Engineer: The target is a probable nicotinate-nucleotide adenylyltransferase from Oenococcus.

Target sequence: MNLLTSLASTKTFVQPKAALDGQKEKHRIGIFGGTFNPIHNGQLIAAEQVCNQLGLDKIYFMPDAILFGGTHKNAVEPSARAEMIRLAIRGNSKFGIELTPIHDGGQQSTYNVLKKISSKHPENEYYLILGAHLIRQISSWDNVSALNKLVHLVAIEEPGVRRVSDFEAIWTYVNWLNISSSDIRSHLRTRQSVRYLIPDAVAAYIADIAEYGLYQGRFS

Starting minibinder: MNFIELANLGDKLKDRYEYDISYTKKELVKDLKKAAKEFIKLYKSSDDPNAEAFLKDYIGTVAEIISMLVSMGKNTDGVQKILEKLQKLL

Computed backbone of the complex, before any changes:
């Protein structure tokens, strides 16, 4: 039955590709989507550990395009989030930035973005990395069956979130840190320290663009 | 509620929608509309010199909810109407 298959489709590792063409192996590319407002150390640690556990060649952080002010011509806010990611991943050769959502103006679903990316890179095998809470509800996403044919779903275990998926997913365990961008923004709104929640370079960048002492006016 | 508490509530509603599969988009839109009405009332009566910065912050919180729904391939009309009402205050 589909329910039993769904519950049984948990995996803890990525198997080497069968040697169908024993001379060439696709690059294993992770996609870590999010708003990243800001990117934080919980996400960086999770991505590093997923990359190592699954033997991924690279993980691209994929920021969405938030349309502040109701127009996609307001590119400053998306560029600021991309810059925060760049600062956060500096020095890690396995991390990159996937800018397609920002370049396309932010009106496309995850499926449509990944369809475009995968069509441009037939040499890549894509792994969409999601927290367990999103995996639990992924059947409600548009085009999820087609999405699952394009990419491998990777689920990051979260404390207190059941391992439930209607689709085959590779389950990974990481040193989960209960850090969220919303808690970081709450700290910034109340002028509380964000040290060790986000990289120092990211915090410095936020301070530079929040010249009037109110972070929220620059990122929200 | 004050401006900061309303912005935090917006973030919490987004988080709830992501974590609680029984919390529907219709309920999210209803709760966000209620919170936005309270925000608008506070903004129109406030003499806080930072009120506009708080408004921009709140607009960003609502825009993040729109971005989340877009990424999932879901209709955004209900939240977009809330965003437009807030933007008219600028």
């Amino acid at each position: 039955m589909n329910l039993l298959t769904s519950l049984a489709s948990t995996k803890t590792f990525v198997q080497p590709k069968a040697a169908l063409d024993g001379q060439k192996e696709k690059h294993r590319i992770g996609i870590f989507g999010g708003t990243f407002n800001p990117i934080h150390n919980g996400q960086l640690i999770a991505a590093e550990q997923v990359c190592n556990q699954l033997g991924l060649d690279k993980i691209y952080f994929m920021p969405d395009a938030i349309l502040f002010g109701g127009t996609h011509k307001n590119a400053v806010e998306p560029s600021a989030r991309a810059e925060m990611i760049r600062l956060a991943i500096r020095g890690n050769s396995k991390f990159g930035i996937e800018l397609t959502p920002i370049h396309d103006g932010g009106q496309q679903s995850t499926y449509n973005v990944l369809k475009k990316i995968s069509s441009k890179h037939p040499e890549n095998e894509y792994y969409l990395i999601l927290g367990a809470h999103l995996i639990r509800q992924i059947s409600s996403w548009d085009n999820v069956s087609a999405l699952n044919k394009l990419v491998h779903l990777v689920a990051i275990e979260e404390p207190g979130v059941r391992r439930v998926s209607d689709f085959e997913a590779i389950w990974t365990y990481v040193n989960w840190l209960n850090i969220s961008s919303s808690d970081i923004r709450s700290h910034l709104r109340t002028r509380q320290s964000v040290r060790y929640l986000i990289p120092d370079a990211v915090a410095a960048y936020i301070a530079d663009i929040a010249e009037y002492g109110l972070y929220q006016g620059r990122f929200s | 509620m004050n401006f900061i508490e309303l912005a935090n509530l917006g973030d919490k509603l987004k988080d709830r929608y992501e974590y609680d599969i029984s919390y529907t988009k219709k309920e999210l839109v209803k709760d966000l509309k209620k919170a936005a009405k309270e925000f608008i009332k506070l903004y129109k009566s406030s003499d806080d010199p930072n009120a506009e910065a708080f408004l921009k912050d709140y607009i960003g919180t609502v825009a993040e909810i729109i971005s989340m729904l877009v990424s999932m391939g879901k209709n955004t009309d209900g939240v977009q109407k809330i965003l437009e009402k807030l933007q008219k205050l600028l």

Analyst: Every structure and binding outcome here is a computed prediction, with nothing measured.

Engineer: What does E18R+D57V do? In the binder's first helix, E18 rests against target L134 and makes a backbone hydrogen bond with Q137. D57, in the third helix, forms a salt bridge with target R189.

Analyst: That design ranks far worse, so the starting sequence remains the working design. The model cannot place the variant reliably. Valine cannot pair with arginine, and position 18 reverses its charge, so either mutation could be responsible.

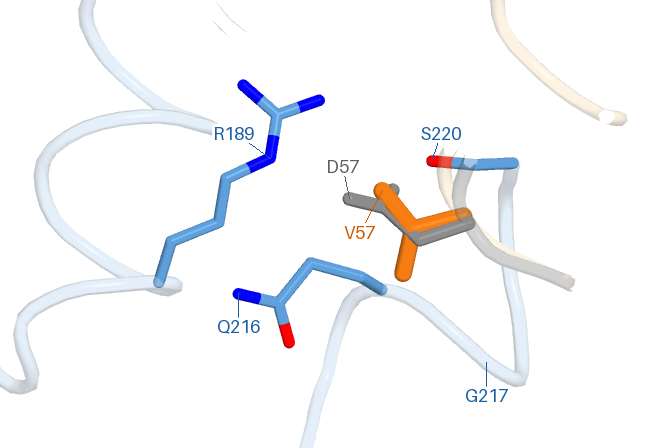
D57V near target R189 and Q216, with the variant laid onto the earlier pose; in close-ups the old side chain is gray, the new one orange and target residues blue. Dashes in these pictures mark polar contacts in a single prediction; the discussion ignores those that don't recur across predictions.

Engineer: What about Y17L+E18K? Binder Y17, like its neighbor E18, has a backbone hydrogen bond with target Q137.

Analyst: It is much less likely to bind, by the model. Those backbone bonds survive, but K18 lies against target H133 instead of L134, and the binder shifts. Its I4, A7 and N8 lose target R189, while its K14 comes close to target R185. Like charges probably make that arrangement unfavorable.

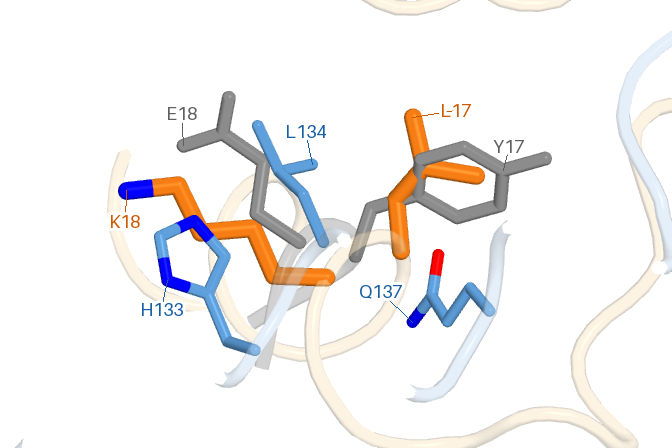
Y17L+E18K with target H133, L134 and Q137.

Engineer: And Y17P+S71N? Binder S71, in the third helix, hydrogen-bonds to target T110 through the backbone.

Analyst: It ranks worse and is dropped. Both positions keep their backbone bonds, but the pose moves. Binder Y19 loses its hydrogen bond to target E158, and binder K74 reaches only the backbone of target S140. Proline may distort the first helix, though its effect cannot be separated from the asparagine's.

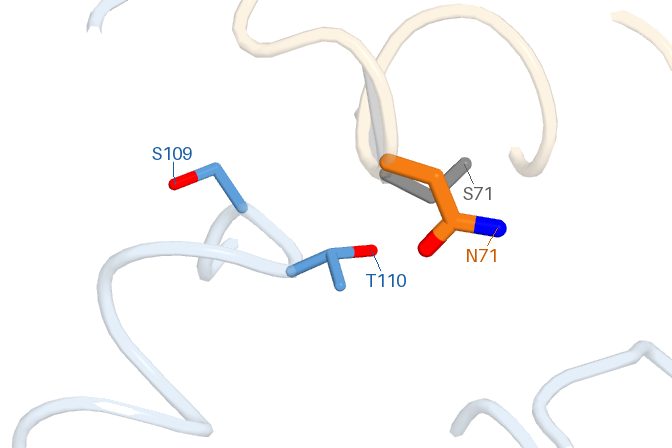
S71N beside target S109 and T110.

Engineer: How does V70I+Q87E fare? Binder V70 sits against the target loop at Q107 and Q108, and Q87, in the fourth helix, only grazes target G69 and G70.

Analyst: The pair is predicted to improve binding and becomes the working design. I70 keeps the same partners, E87 settles against target G69 and hydrogen-bonds to the G70 backbone, and binder S71 gains a hydrogen bond to target Q107. Isoleucine may fill the space better, and a carboxylate is a good acceptor for backbone NH groups. Either or both could account for the gain.

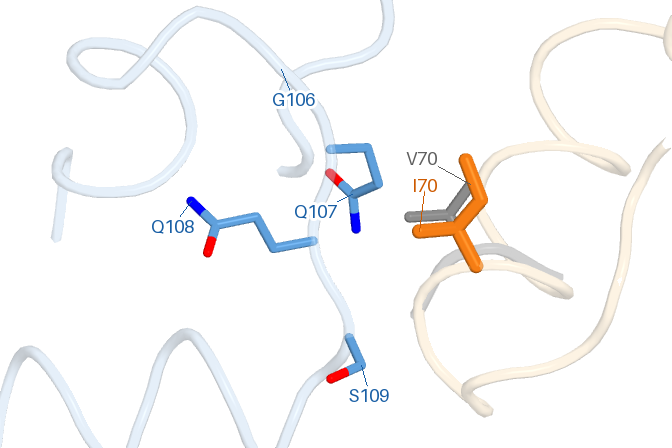
V70I with target G106, Q107, Q108 and S109.

Engineer: What happens with E18L+Y19F? Binder E18 touches target L134. Y19 hydrogen-bonds to target H133 and E158, lies against them and V161, and has a backbone bond with R136.

Analyst: I expect a much weaker binder, so the working design stands. L18 touches target H133 and L134, and F19 stays against H133 and V161, but the hydrogen bonds at position 19 vanish. This patch seems to need polar partners as well as nonpolar contact.

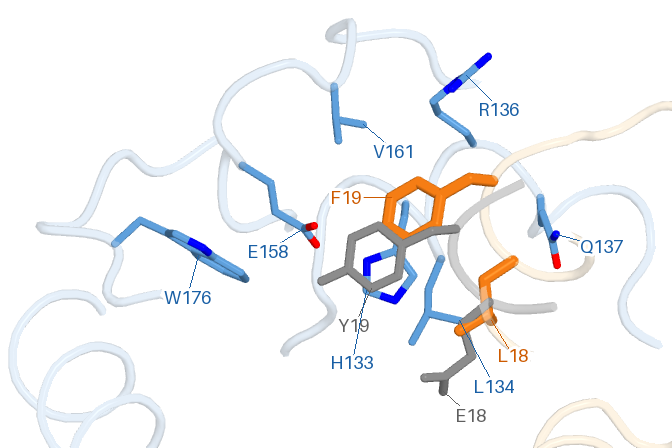
E18L+Y19F among target H133, L134, R136, Q137, E158 and V161.

Engineer: And D57T+I70T? These replace the binder's salt bridge to target R189 and the isoleucine against target Q107 and Q108.

Analyst: They are predicted to impair binding severely. T57 hardly reaches R189. T70 stays on its loop and hydrogen-bonds to Q107, but binder S71 loses its own bond to that residue. The missing salt bridge is a plausible cause, consistent with D57V, although neither design isolates it.

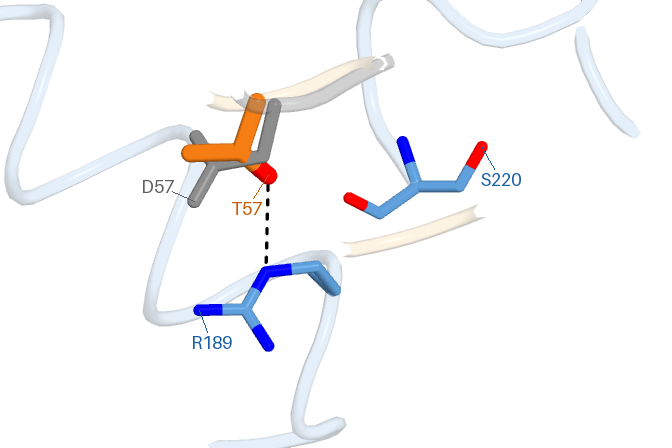
D57T near target R189 and S220, with the old binder laid onto the new pose.

Engineer: What does E18R+E87L give? Binder E18 lies by target L134 and Q137, while E87 touches target G69 and bonds to the G70 backbone.

Analyst: This design ranks far below the working design, and no dependable pose emerges. Leucine's side chain cannot accept a hydrogen bond, and arginine again reverses the charge at 18. Without contacts to inspect, both explanations remain guesses.

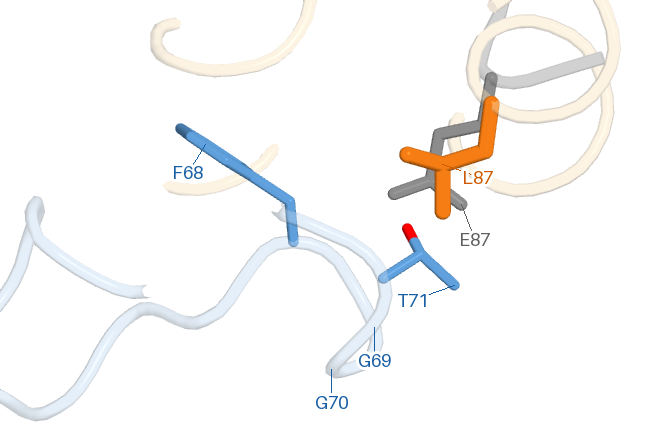
E87L with target F68, G69, G70 and T71.

Engineer: How about A63R+E87Q? Binder A63, in the third helix, nestles against target F68, and E87 holds the same loop at G69 and G70.

Analyst: By the model, binding becomes far less likely. R63 touches target L67 instead of F68, and Q87 has no lasting contact. A long, charged side chain probably fits poorly where alanine meets an aromatic ring, and giving up E87 may add to the cost.

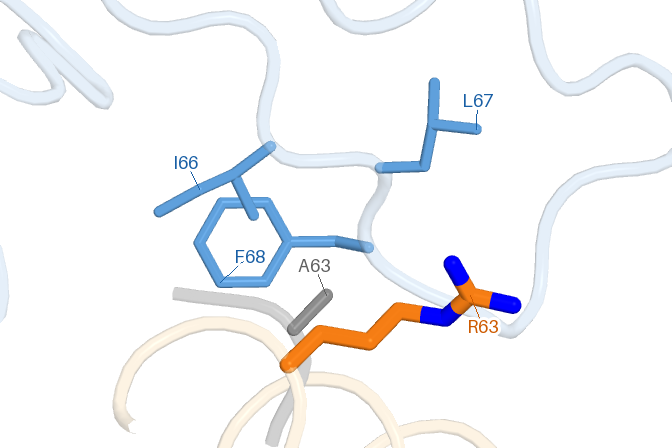
A63R beside target I66, L67 and F68.

Engineer: What about D11Y+I21A? In the binder's first helix, D11 touches target S182 and forms salt bridges with R185 and R189. I21, in the following loop, just brushes target R136 and Q137.

Analyst: The expected result is a far weaker binder, which the model cannot position with confidence. I suspect D11Y more, since it puts a bulky neutral ring where an acid balances the target's arginines, but I21A may contribute.

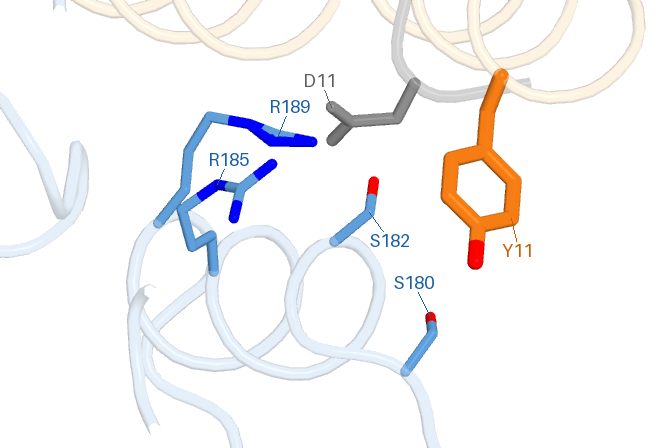
D11Y with target S180, S182, R185 and R189.

Engineer: And Y17H+T61Y? Binder Y17 has its backbone bond with target Q137, and T61, in the third helix, is at the edge of contact with target R189.

Analyst: It ranks much worse and is set aside. The pose is too uncertain for contacts to explain why. Tyrosine at 61 might crowd the area around R189, or the binder might depend on Y17 for its shape.

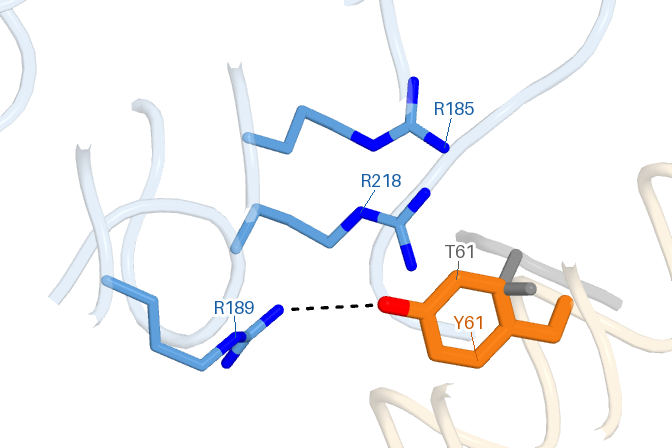
T61Y near target R185, R189 and R218.

Engineer: What does K14S+I21P do? Binder K14, in the first helix, has no persistent target contact, and I21 only skims target R136 and Q137.

Analyst: This design is more likely to bind, by the model, and is the new working design. P21 rests against target R136, while S14 still has no regular partner. Binder E18 gains a hydrogen bond to target H133, and T61 one to target R189, though Y17 loses its bond with Q137 and Y19 its bond with H133. Proline may stiffen the loop, and removing lysine may ease repulsion from target R185.

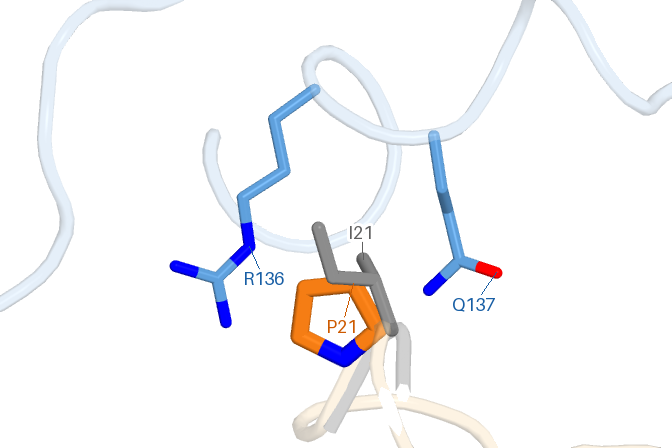
I21P beside target R136 and Q137.

Engineer: How does Y19R+T61I fare? Binder Y19 now lies against target H133, hydrogen-bonds to E158 and has a backbone bond with R136. T61 hydrogen-bonds to target R189.

Analyst: It is expected to be a stronger binder, so the working design takes both mutations. R19 keeps the H133 and R136 contacts and forms a salt bridge with E158. I61 scarcely meets R189, while binder I59 comes against target F68. The new charge pair is the likeliest benefit, though it is not isolated, and the hydrogen bond at 61 appears dispensable.

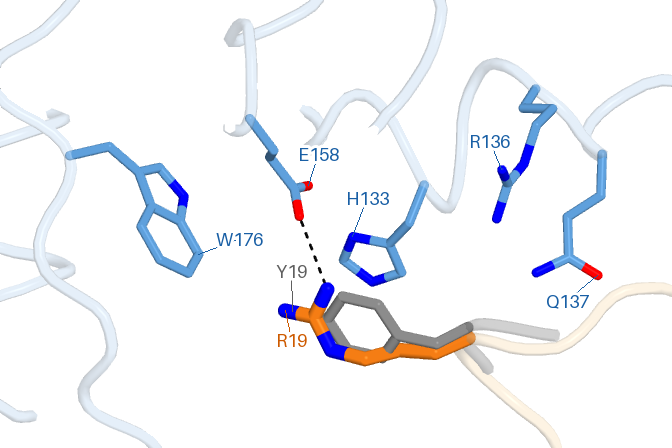
Y19R with target H133, R136, Q137, E158 and W176.

Engineer: And A7L+Y17L? Binder A7, in the first helix, sits against target R189, and Y17 now makes only marginal contact with target Q137.

Analyst: The prediction is that binding is greatly impaired. Both leucines keep those contacts, but binder I4 loses target R189, N8 loses its hydrogen bond to target S186, and R19 loses its backbone bond with target R136. The larger residue at 7 may push the helix away. However, every design replacing Y17 also ranks worse, for reasons its light contact does not explain.

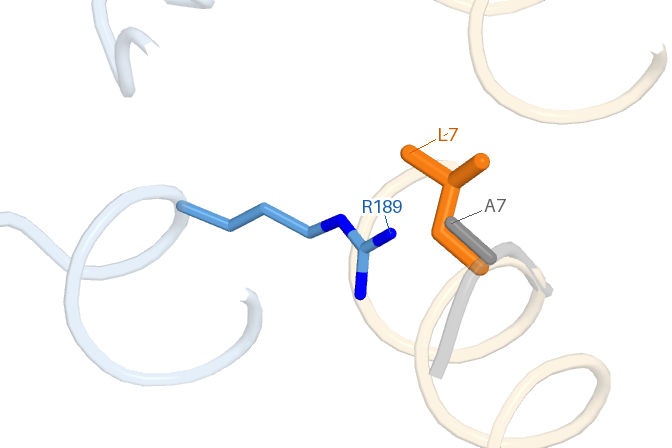
A7L next to target R189.

Engineer: What about D11Q+A63L? Binder D11 has the salt bridges to target R185 and R189, and A63 touches target F68.

Analyst: That ranks far worse and is not kept. Q11 still touches S182 and hydrogen-bonds to R185, but the salt bridges are gone. L63 makes only glancing contact with target L67 and F68. The binder shifts, and its I4 and A7 leave R189. Together with D11Y and A63R, this suggests a need for charge at 11, small size at 63, or both.

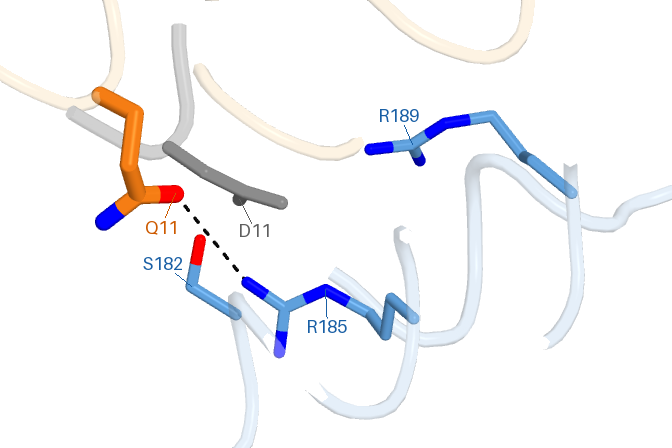
D11Q with target S182, R185 and R189.

Engineer: What happens with E18Y+R19E? Binder E18 hydrogen-bonds to target H133 and lies against it and L134, while R19 pairs with target E158.

Analyst: The model makes it much less likely to bind, leaving the working design unchanged. Y18 keeps the close contacts but loses the hydrogen bond to H133. E19 touches H133 and has a backbone bond with it, but the salt bridge disappears. An acid near target E158 is probably repelled.

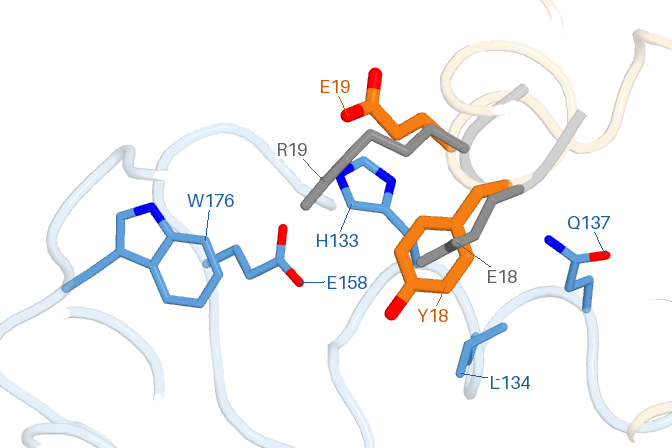
E18Y+R19E among target H133, L134, Q137, E158 and W176.

Engineer: Which design is best overall?

Analyst: The one carrying K14S+Y19R+I21P+T61I+V70I+Q87E. It ranks far better than the start, and its modeled interface is confident.

Final sequence: MNFIELANLGDKLSDRYERDPSYTKKELVKDLKKAAKEFIKLYKSSDDPNAEAFLKDYIGIVAEIISMLISMGKNTDGVQKILEKLEKLL

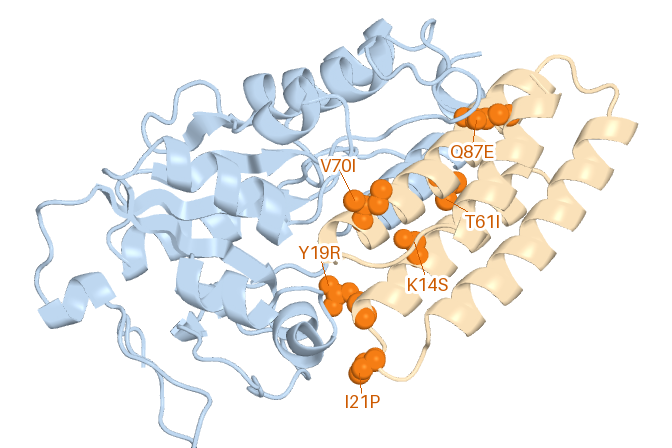
The whole final complex, with the target pale blue, the binder pale orange and side chains that differ from the start as orange spheres.

Engineer: So what does this target want from a binder?

Analyst: The predictions favor acids facing target R185 and R189, supplied by binder D11, D57 and E64, with I4, A7 and N8 also meeting R189. Around target H133, R136 and E158, they favor glutamate at binder position 18, arginine at 19 and proline at 21.

Target F68 is met by nonpolar binder I59 and a small A63, with E87 bonding to the loop's backbone. Binder I70 lies against target Q107 and Q108, while S71 and M72 make backbone bonds with target T110 and D142.

The predictions disfavor losing the binder's acids at 11, 18, 57 and 87, enlarging its alanines at 7 and 63, replacing Y17, or putting phenylalanine or glutamate at 19. Since the mutations all come in pairs, each single-position preference is an inference.